# Designing an antibody Fv against ribosomal protein eL31

The target was large ribosomal subunit protein eL31 (rpl31e) from Aeropyrum pernix.

Target (residues unprefixed): MPSEGTWVYVVNLRRVYWGRRTRRAIRAVRMVREFVRRHTKADEVVIDNELNNYIWSRSREKPPARVKIIVSIREEEPEEGGERIRKAVVRLAGRKLRPGRYKG

Starting Fv (H: heavy, L: light, each numbered sequentially): VH: QVQLQQSGPRLVRPSQTLSLTCAISGDSVSSDSAAWSWIRQSPSRGLEWLGRTYYRSDWYNDYAVSVKSRITVNPDTSRNQFTLQLNSVTPEDTALYYCARHDYDSWGYYFDYWGQGTLVTVSS VL: QSALTQPASVSGSPGQSITISCTGTSSDVGGWNYVSWYQQHPDKAPKVLLYEVSNRPSGVSSRFSGSKSGNTASLTISGLQAEDQADYHCSSYTYDSTYVFGGGTKLTVL

Co-folded model of the target and the binder:
């Protein structure tokens, strides 16, 4: 059985500064999504508005270099049947949370 | 510890704008570990979340789809309060209005402190 | 219409256990683990009982427990007491970054 649970990660976003300035925030959001897919094997990744707003907060050219996230993993069955879908929902973590597994 | 104090009852005519105020003590409206919501309650609809304001390096809002075209929630950092503005009210907006805090640093998306409620009546 | 479905009323005798259901969709109750329950006594603001389906804030009795299966969350109150007579509301976060509530359940202690 695939596990469900909640994890806290810190994502290093500094590589977005290596590309075009006008796309840095877009690439930062994409980097978070890819990070979550790779670490959790999620089929779908939902980014909460608060996290998205934080990444864009200063400008599209100045995303934060690191971001702490909470990732909740759920398995669900589609309406039409078929295989279960592994969904990750991602929100901005509070500053005091440490990385690691929190809930099973 | 945290307390939310709301303005008193309101009688508003249809088509006018409803304005309510929620004063905060024990926390800051600009805290980047909180969000500040308005929720209303009526016998026919129960509790209904309307919207929130929060500060994360800048000010942001999220609004319920049902009121998104008519609602504004604004912080007032100098008075440590936040306000609800709901335009073009109808009798369907008659309800008991609550302000509430969502503590971002805690684990849940839940409302840990509530104001006392403000009764709003919309009638001619 | 409330977005989440709860029974309008439930009742029980002191000492019994009762369960209140809260049914939503795959984009709220089923899609998130951010289901909360609130107790509301007459003329009072709601007070949180559970968050994230089953977690109790400090100061909330262990008689209150929660669970979720599919699109339905449940609040169970064991060892029912007279003070438990109140309205109970469920809520859930949504994929649109909003909150939705159930219609509320009136609990009567017989």
């Amino acid at each position: 059985m695939p596990s469900e649970g909640t994890w806290v990660y810190v994502v290093n976003l500094r590589r977005v500064y290596w590309g075009r300035r006008t796309r840095r925030a877009i690439r930062a959001v994409r980097m978070v999504r890819e990070f979550v897919r790779r670490h959790t094997k999620a089929d779908e990744v939902v980014i909460d508005n608060e996290l998205n707003n934080y990444i864009w907060s200063r400008s599209r050219e100045k995303p934060p270099a690191r971001v702490k996230i909470i990732v909740s993993i759920r398995e669900e069955e589609p309406e039409e049947g078929g295989e279960r879908i592994r969904k990750a929902v991602v929100r901005l973590a509070g500053r005091k949370l440490r990385p690691g597994r929190y809930k099973g | 510890q945290v307390q939310l104090q709301q303005s008193g009852p309101r009688l508003v005519r249809p088509s006018q704008t409803l304005s309510l105020t929620c004063a905060i003590s024990g926390d800051s409206v600009s805290s980047d570990s909180a969000a500040w919501s308005w929720i209303r309650q009526s016998p026919s609809r129960g509790l209904e979340w309307l919207g929130r304001t929060y500060y994360r390096s800048d000010w942001y809002n999220d609004y319920a789809v049902s009121v998104k075209s008519r609602i504004t929630v604004n912080p007032d950092t100098s008075r440590n309060q936040f306000t609800l503005q709901l335009n073009s009210v109808t009798p369907e907006d008659t309800a008991l209005y609550y302000c509430a805090r969502h503590d971002y640093d805690s684990w849940g998306y839940y409302f840990d402190y509530w104001g006392q409620g403000t009764l709003v009546t919309v009638s001619s | 219409q409330s977005a989440l479905t709860q029974p309008a009323s439930v009742s029980g005798s002191p000492g019994q256990s009762i369960t209140i259901s809260c049914t939503g969709t795959s984009s709220d109750v089923g899609g998130w683990n951010y289901v909360s329950w609130y107790q509301q006594h007459p003329d009072k603001a709601p007070k949180v009982l559970l968050y994230e389906v089953s977690n109790r804030p400090s100061g909330v009795s262990s008689r209150f427990s929660g669970s979720k299966s599919g699109n339905t969350a449940s609040l169970t109150i064991s060892g029912l007491q007279a003070e438990d007579q109140a309205d109970y509301h469920c809520s859930s976060y949504t994929y649109d970054s909003t909150y939705v509530f159930g219609g509320g359940t009136k609990l009567t202690v017989l």

Every structure and binding outcome here came from computation, and none was measured.

## CDR-H3 and the contacts with target R74 and K103

Step 1 applied H:S33D/H:W107F/L:N55D to the starting Fv, the first template. H:W107 lay against target T6, V8, I70, L97 and Y102, with a backbone hydrogen bond to R91, while the other two had no stable contact. Think of this set as neutral for predicted binding, so the template stayed. H:F107 kept the same partners, and H:D33 and L:D55 formed salt bridges with R95 and K103, respectively. A smaller ring apparently sufficed, and the new charge pairs may only have repaid the cost of shedding water.

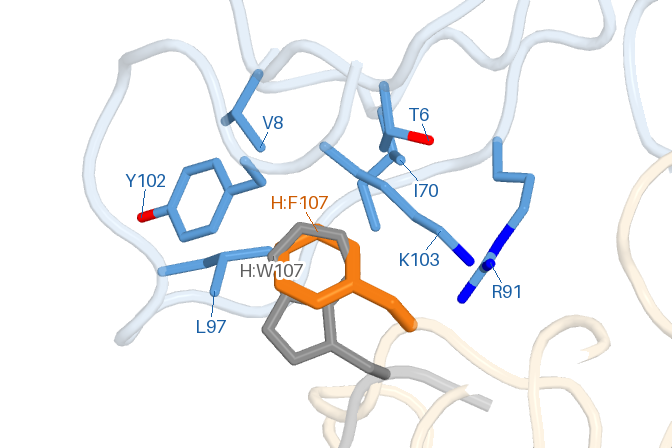
H:W107F beside target T6, V8, I70, R91, L97 and Y102, with the old side chain gray, the new one orange and target residues blue. The close-ups each come from a single predicted structure, whose polar contacts are dashed; the description keeps to bonds found in a majority of the models.

Step 2 made L:N33D/L:E52Y. L:N33 had rested against and hydrogen-bonded to R74, and L:E52 had only grazed R91. The predicted binding call was a gain, and this became the template. L:D33 formed a salt bridge with R74, L:Y52 lay against K103, and L:N55 gained a hydrogen bond to that lysine, although H:W107 lost I70 and L:Y34 lost S72. An acid suits arginine and a ring can cover lysine's aliphatic stem, so either replacement could have helped.

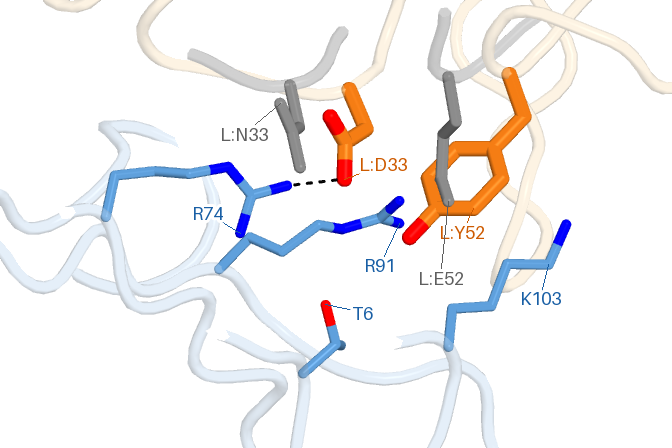
L:N33D/L:E52Y with target T6, R74, R91 and K103.

Step 3 tried H:W107F/L:Y52E, where the tryptophan had touched T6 and Y102 and the tyrosine K103. With the pair applied, binding was expected to weaken, and the template was retained. H:F107 reached T6, I70, L97 and Y102 and made a backbone hydrogen bond to R91, but L:E52 merely brushed R91. Since the phenylalanine had been tolerated in step 1, losing the tyrosine was the likelier cause.

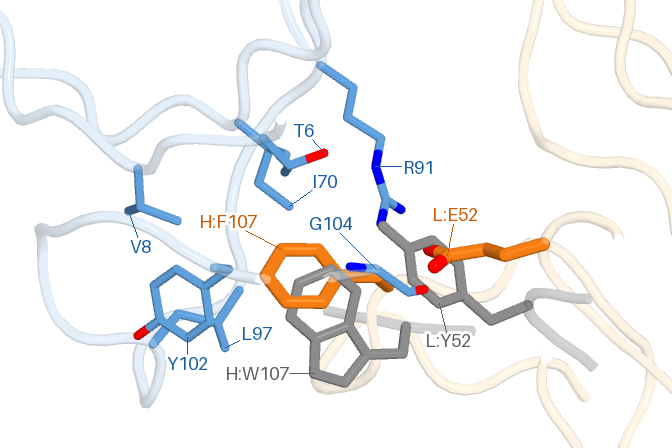
H:W107F/L:Y52E with target T6, I70, R91, L97 and Y102.

Step 4 introduced H:Y54H/L:Y52W/L:S97H. H:Y54 had contacted E50 and hydrogen-bonded to N53, L:Y52 had leaned on K103, and L:S97 had hydrogen-bonded to D48 and the N49 backbone. The prediction on the target: probable impairment, and a large one, so the set was dropped. The Fv could no longer be placed reliably, leaving no new contacts to interpret. Disrupted hydrogen bonds or crowding by larger rings were plausible, but no single replacement could be blamed.

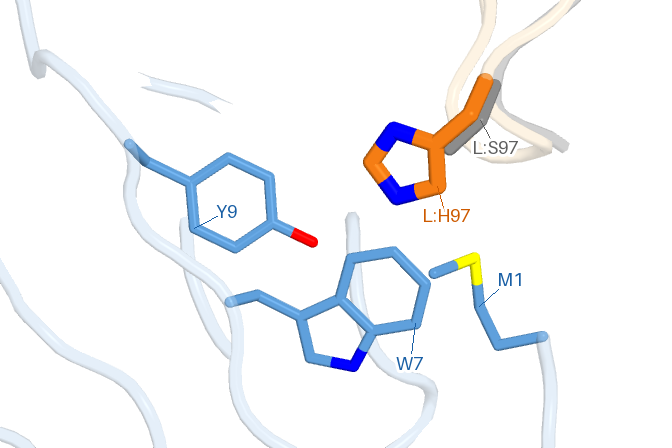
L:S97H, with the old binder laid onto the new pose and target M1, W7 and Y9 drawn.

## CDR-H3 at the nonpolar patch

Step 5 combined H:S106L/H:W107F/L:S36T/L:Y99W. H:S106 had skimmed R91, H:W107 had touched T6 and Y102, and neither light-chain residue had a lasting contact. Think of the combination as a predicted upgrade to binding, which became the template. H:L106 settled against T6, I70, L97 and Y102 with a backbone hydrogen bond to R91, while H:F107 moved to K103 and G104 and L:N55 lost its bond to K103. L:T36 and L:W99 stayed off the target. Fuller coverage of the largely nonpolar patch may have helped, as may indirect changes in loop support.

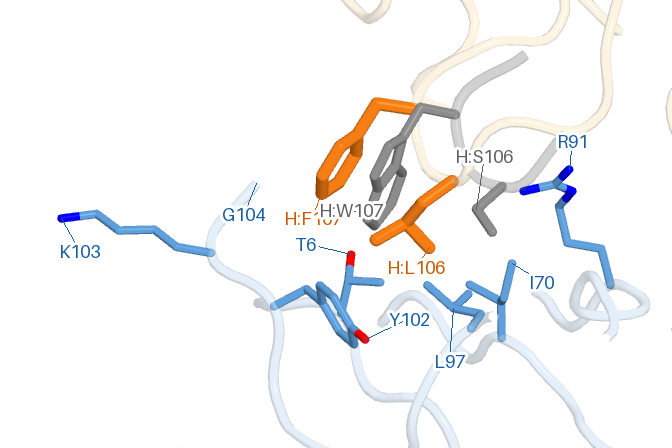
H:S106L/H:W107F with target T6, I70, R91, L97, Y102, K103 and G104.

Step 6 made H:L106S/L:W32Y, replacing the leucine on that patch and a tryptophan lying against D48 and V89. The computed binding call was a slight loss, and the template stood. H:S106 had no stable contact, and L:Y32 kept only V89. H:Y104 and H:D105 lost backbone hydrogen bonds to R91, while H:Y104 gained one to G94. Both new side chains were smaller, so either could have buried less surface.

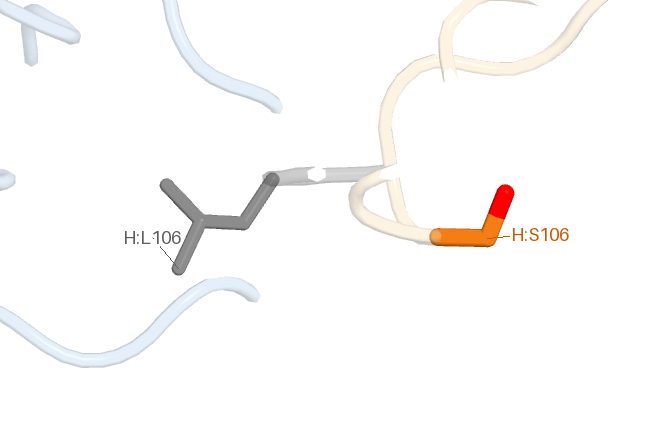
H:L106S, with the old binder laid onto the new pose and no target residue close enough to draw.

Step 7 tested H:R101K/H:L106S. H:R101 had no regular target partner, and H:L106 again started on the nonpolar patch. With these applied, binding was predicted to strengthen slightly, and both were carried forward. H:K101 stayed off the target, and H:S106 only grazed R91 and L97. The backbone bonds shifted as in step 6, but H:D105 now also contacted K96 and hydrogen-bonded to the R95 backbone, while H:D62 lost N49. The leucine was evidently dispensable here, perhaps because the lysine let the loop settle differently.

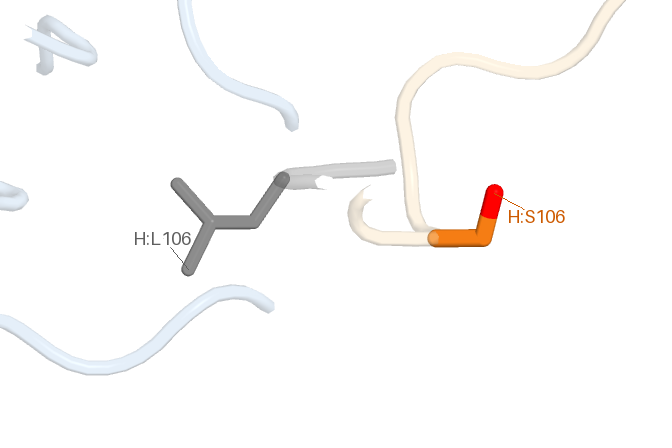
H:L106S after overlaying the old binder on the new pose, with no target residue in drawing range.

## CDR-H2 and the third loops around target D48 to S57

Step 8 applied H:D58K/L:Y93W/L:D96S. L:Y93 had lain against D48 and hydrogen-bonded to it, while H:D58 and L:D96 had marginal contact with target S57 and N49, respectively. The forecast for binding: probable impairment, so the template was unchanged. All three new residues kept similar contacts, L:Y95 gained V46, and L:S97 no longer rested against N49. The bulkier L:W93 may have fitted less well beside D48, but the contacts did not clearly explain the result.

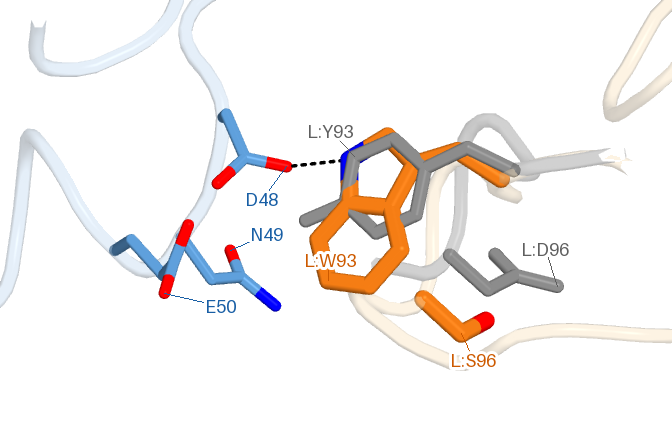
L:Y93W/L:D96S with target D48, N49 and E50.

Step 9 tried H:D58K/H:K101R/L:D96Y. The two aspartates had only brushed target S57 and N49, and H:K101 had no stable partner. Think of this set as a slight downgrade to modelled binding, and it was not kept. H:K58 lay against target S57, L:Y96 made no lasting contact, and L:S97 again eased away from N49. The result fitted a mild preference for H:K101, though that replacement was not isolated.

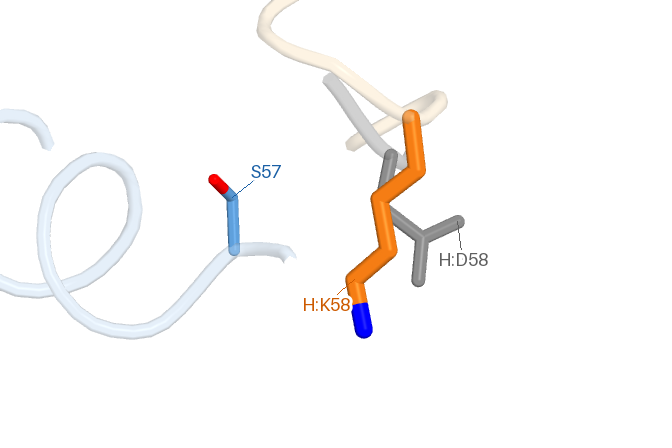
H:D58K with target S57.

Step 10 made H:H102Q/H:Y109W/L:T94D. Only H:Y109 had engaged the target, hydrogen-bonding to E50 and lying against R91. The predicted binding call was no change, and the template remained. H:W109 kept R91 but not the hydrogen bond, and the other two stayed out of contact. The salt bridge to E50 passed from H:R52 to H:R56 and L:Y52 bonded to S72, while H:F107 lost I70 and L:W32 lost R91. These exchanges may have cancelled out.

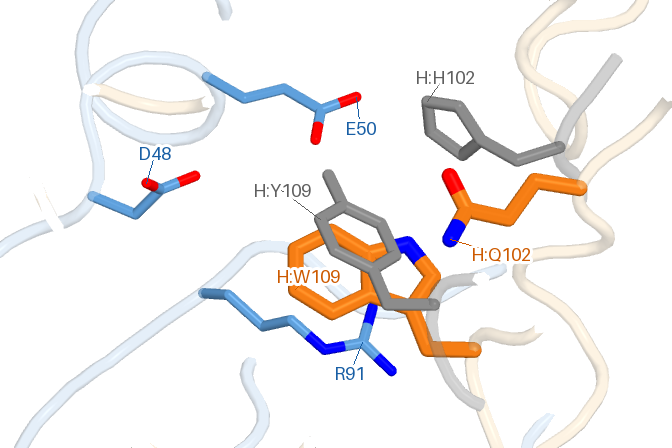
H:H102Q/H:Y109W with target D48, E50 and R91.

Step 11 paired H:D58K/H:Y109W. The aspartate had skimmed target S57, and the tyrosine had held E50 and R91. With the pair applied, binding was expected to strengthen, and it became the template. H:K58 still only grazed target S57, and H:W109 lay against R91. H:R56 again took over the E50 salt bridge, L:Y52 hydrogen-bonded to S72, and L:S54 to K103. Each replacement had appeared in sets that brought no gain, so they may have worked together or been masked earlier by their companions.

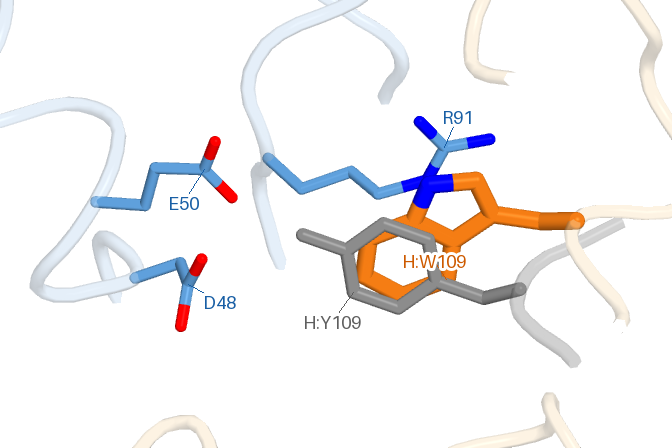
H:Y109W with target D48, E50 and R91.

## CDR-L2 and the interface margins

Step 12 tested L:D96S alone, at a position with no consistent contact in this template. The prediction on the target: a probable wash, so the aspartate stayed. L:S96 also made no contact. Elsewhere, L:Y52, L:S54 and L:N55 lost contacts with K103, while H:F107 and L:Y52 gained G104. The acid appeared unimportant, which made this replacement an unlikely cause of the loss in step 8.

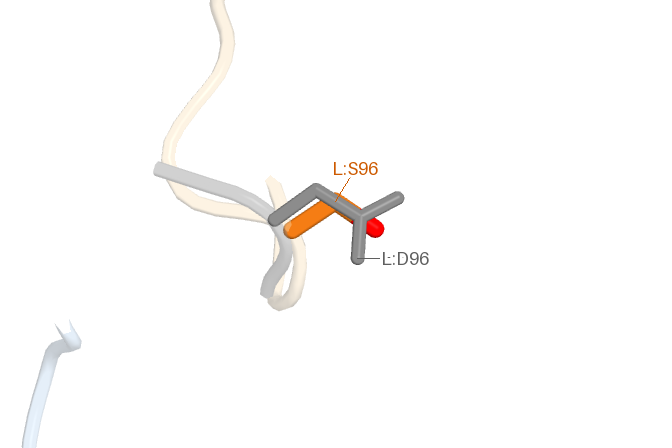
L:D96S, with no target residue near enough to draw.

Step 13 introduced H:H102Q/L:R56K, where neither old residue had a steady hold on the target. Think of the pair as a slight upgrade to predicted binding, and it was adopted as the template. Neither new residue engaged the target, so the contacts offered no explanation.

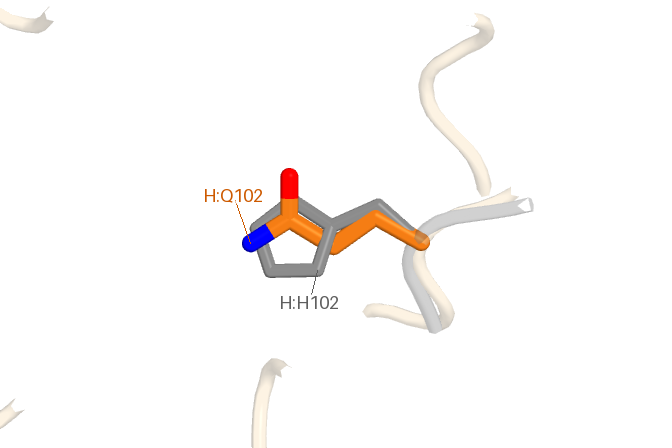
H:H102Q, with no target residue in drawing range.

Step 14 made the single replacement L:Y52G. The tyrosine had lain against T6 and K103, hydrogen-bonded to T6 and S72, and made a backbone hydrogen bond to K103. The computed binding call was a large loss, and the tyrosine was kept. L:G52 had no stable contact, H:W109 lost R91, and the E50 salt bridge returned to H:R52. The ring and hydroxyl probably anchored this side of the interface, and glycine may also have loosened the loop.

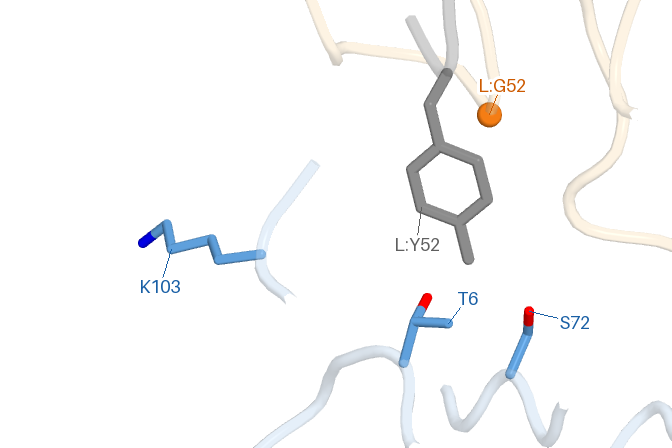
L:Y52G with target T6, S72 and K103.

Step 15 applied L:K56R/L:T94D/L:D96S, all at positions without a lasting target contact. With these in place, binding was predicted to weaken slightly, and the template stood. The new residues also stayed clear of the target, but L:W32 lost R91. It had done so in step 10, which shared L:T94D, hinting at an indirect cost of that replacement. Undoing part of step 13 could also have contributed.

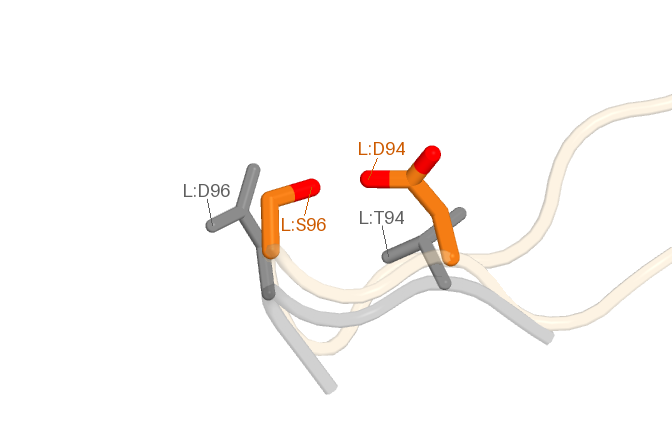
L:T94D/L:D96S, with no target residue close enough to show.

## The interface as a whole

The best design was the template from step 13, which had a confidently modelled interface and was predicted to bind far better than the start. It carried H:D58K/H:R101K/H:H102Q/H:W107F/H:Y109W and L:N33D/L:S36T/L:E52Y/L:R56K/L:Y99W.

Final Fv: VH: QVQLQQSGPRLVRPSQTLSLTCAISGDSVSSDSAAWSWIRQSPSRGLEWLGRTYYRSKWYNDYAVSVKSRITVNPDTSRNQFTLQLNSVTPEDTALYYCAKQDYDSFGWYFDYWGQGTLVTVSS VL: QSALTQPASVSGSPGQSITISCTGTSSDVGGWDYVTWYQQHPDKAPKVLLYYVSNKPSGVSSRFSGSKSGNTASLTISGLQAEDQADYHCSSYTYDSTWVFGGGTKLTVL

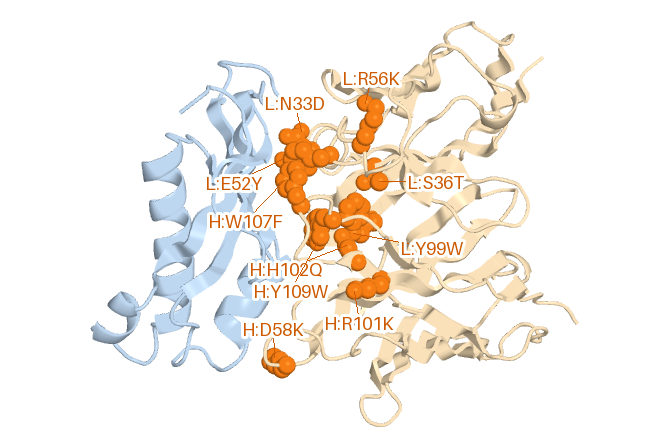
The final complex, with the target pale blue, the binder pale orange and side chains that differ from the start as orange spheres.

The predictions most clearly favored L:Y52, whose ring and hydroxyl together met T6, S72 and K103. They also favored designs with the acidic L:D33 facing R74, aromatics at L:W32, L:Y34 and H:W109 around R91, and a ring such as H:F107 against T6 and Y102. Hydrogen-bonding side chains served the stretch from D48 to N53, with L:Y93 and L:S97 at D48 and H:Y54 at N53. H:R56 and H:Y104 at E50, H:D32 and H:D105 at R95, and L:Y95 at K87 also carried the modelled interface, though they were never varied.

The predictions argued against glycine in place of L:Y52, and probably against glutamate there. With less certainty about individual causes, they disfavored H:Y54H/L:Y52W/L:S97H as a set and tryptophan in place of L:Y93. Extra acids facing R95 and K103 brought no evident benefit. Overall, they favored keeping the aromatic and hydrogen-bonding contacts intact, with small further gains from sets containing mild replacements outside the contact surface.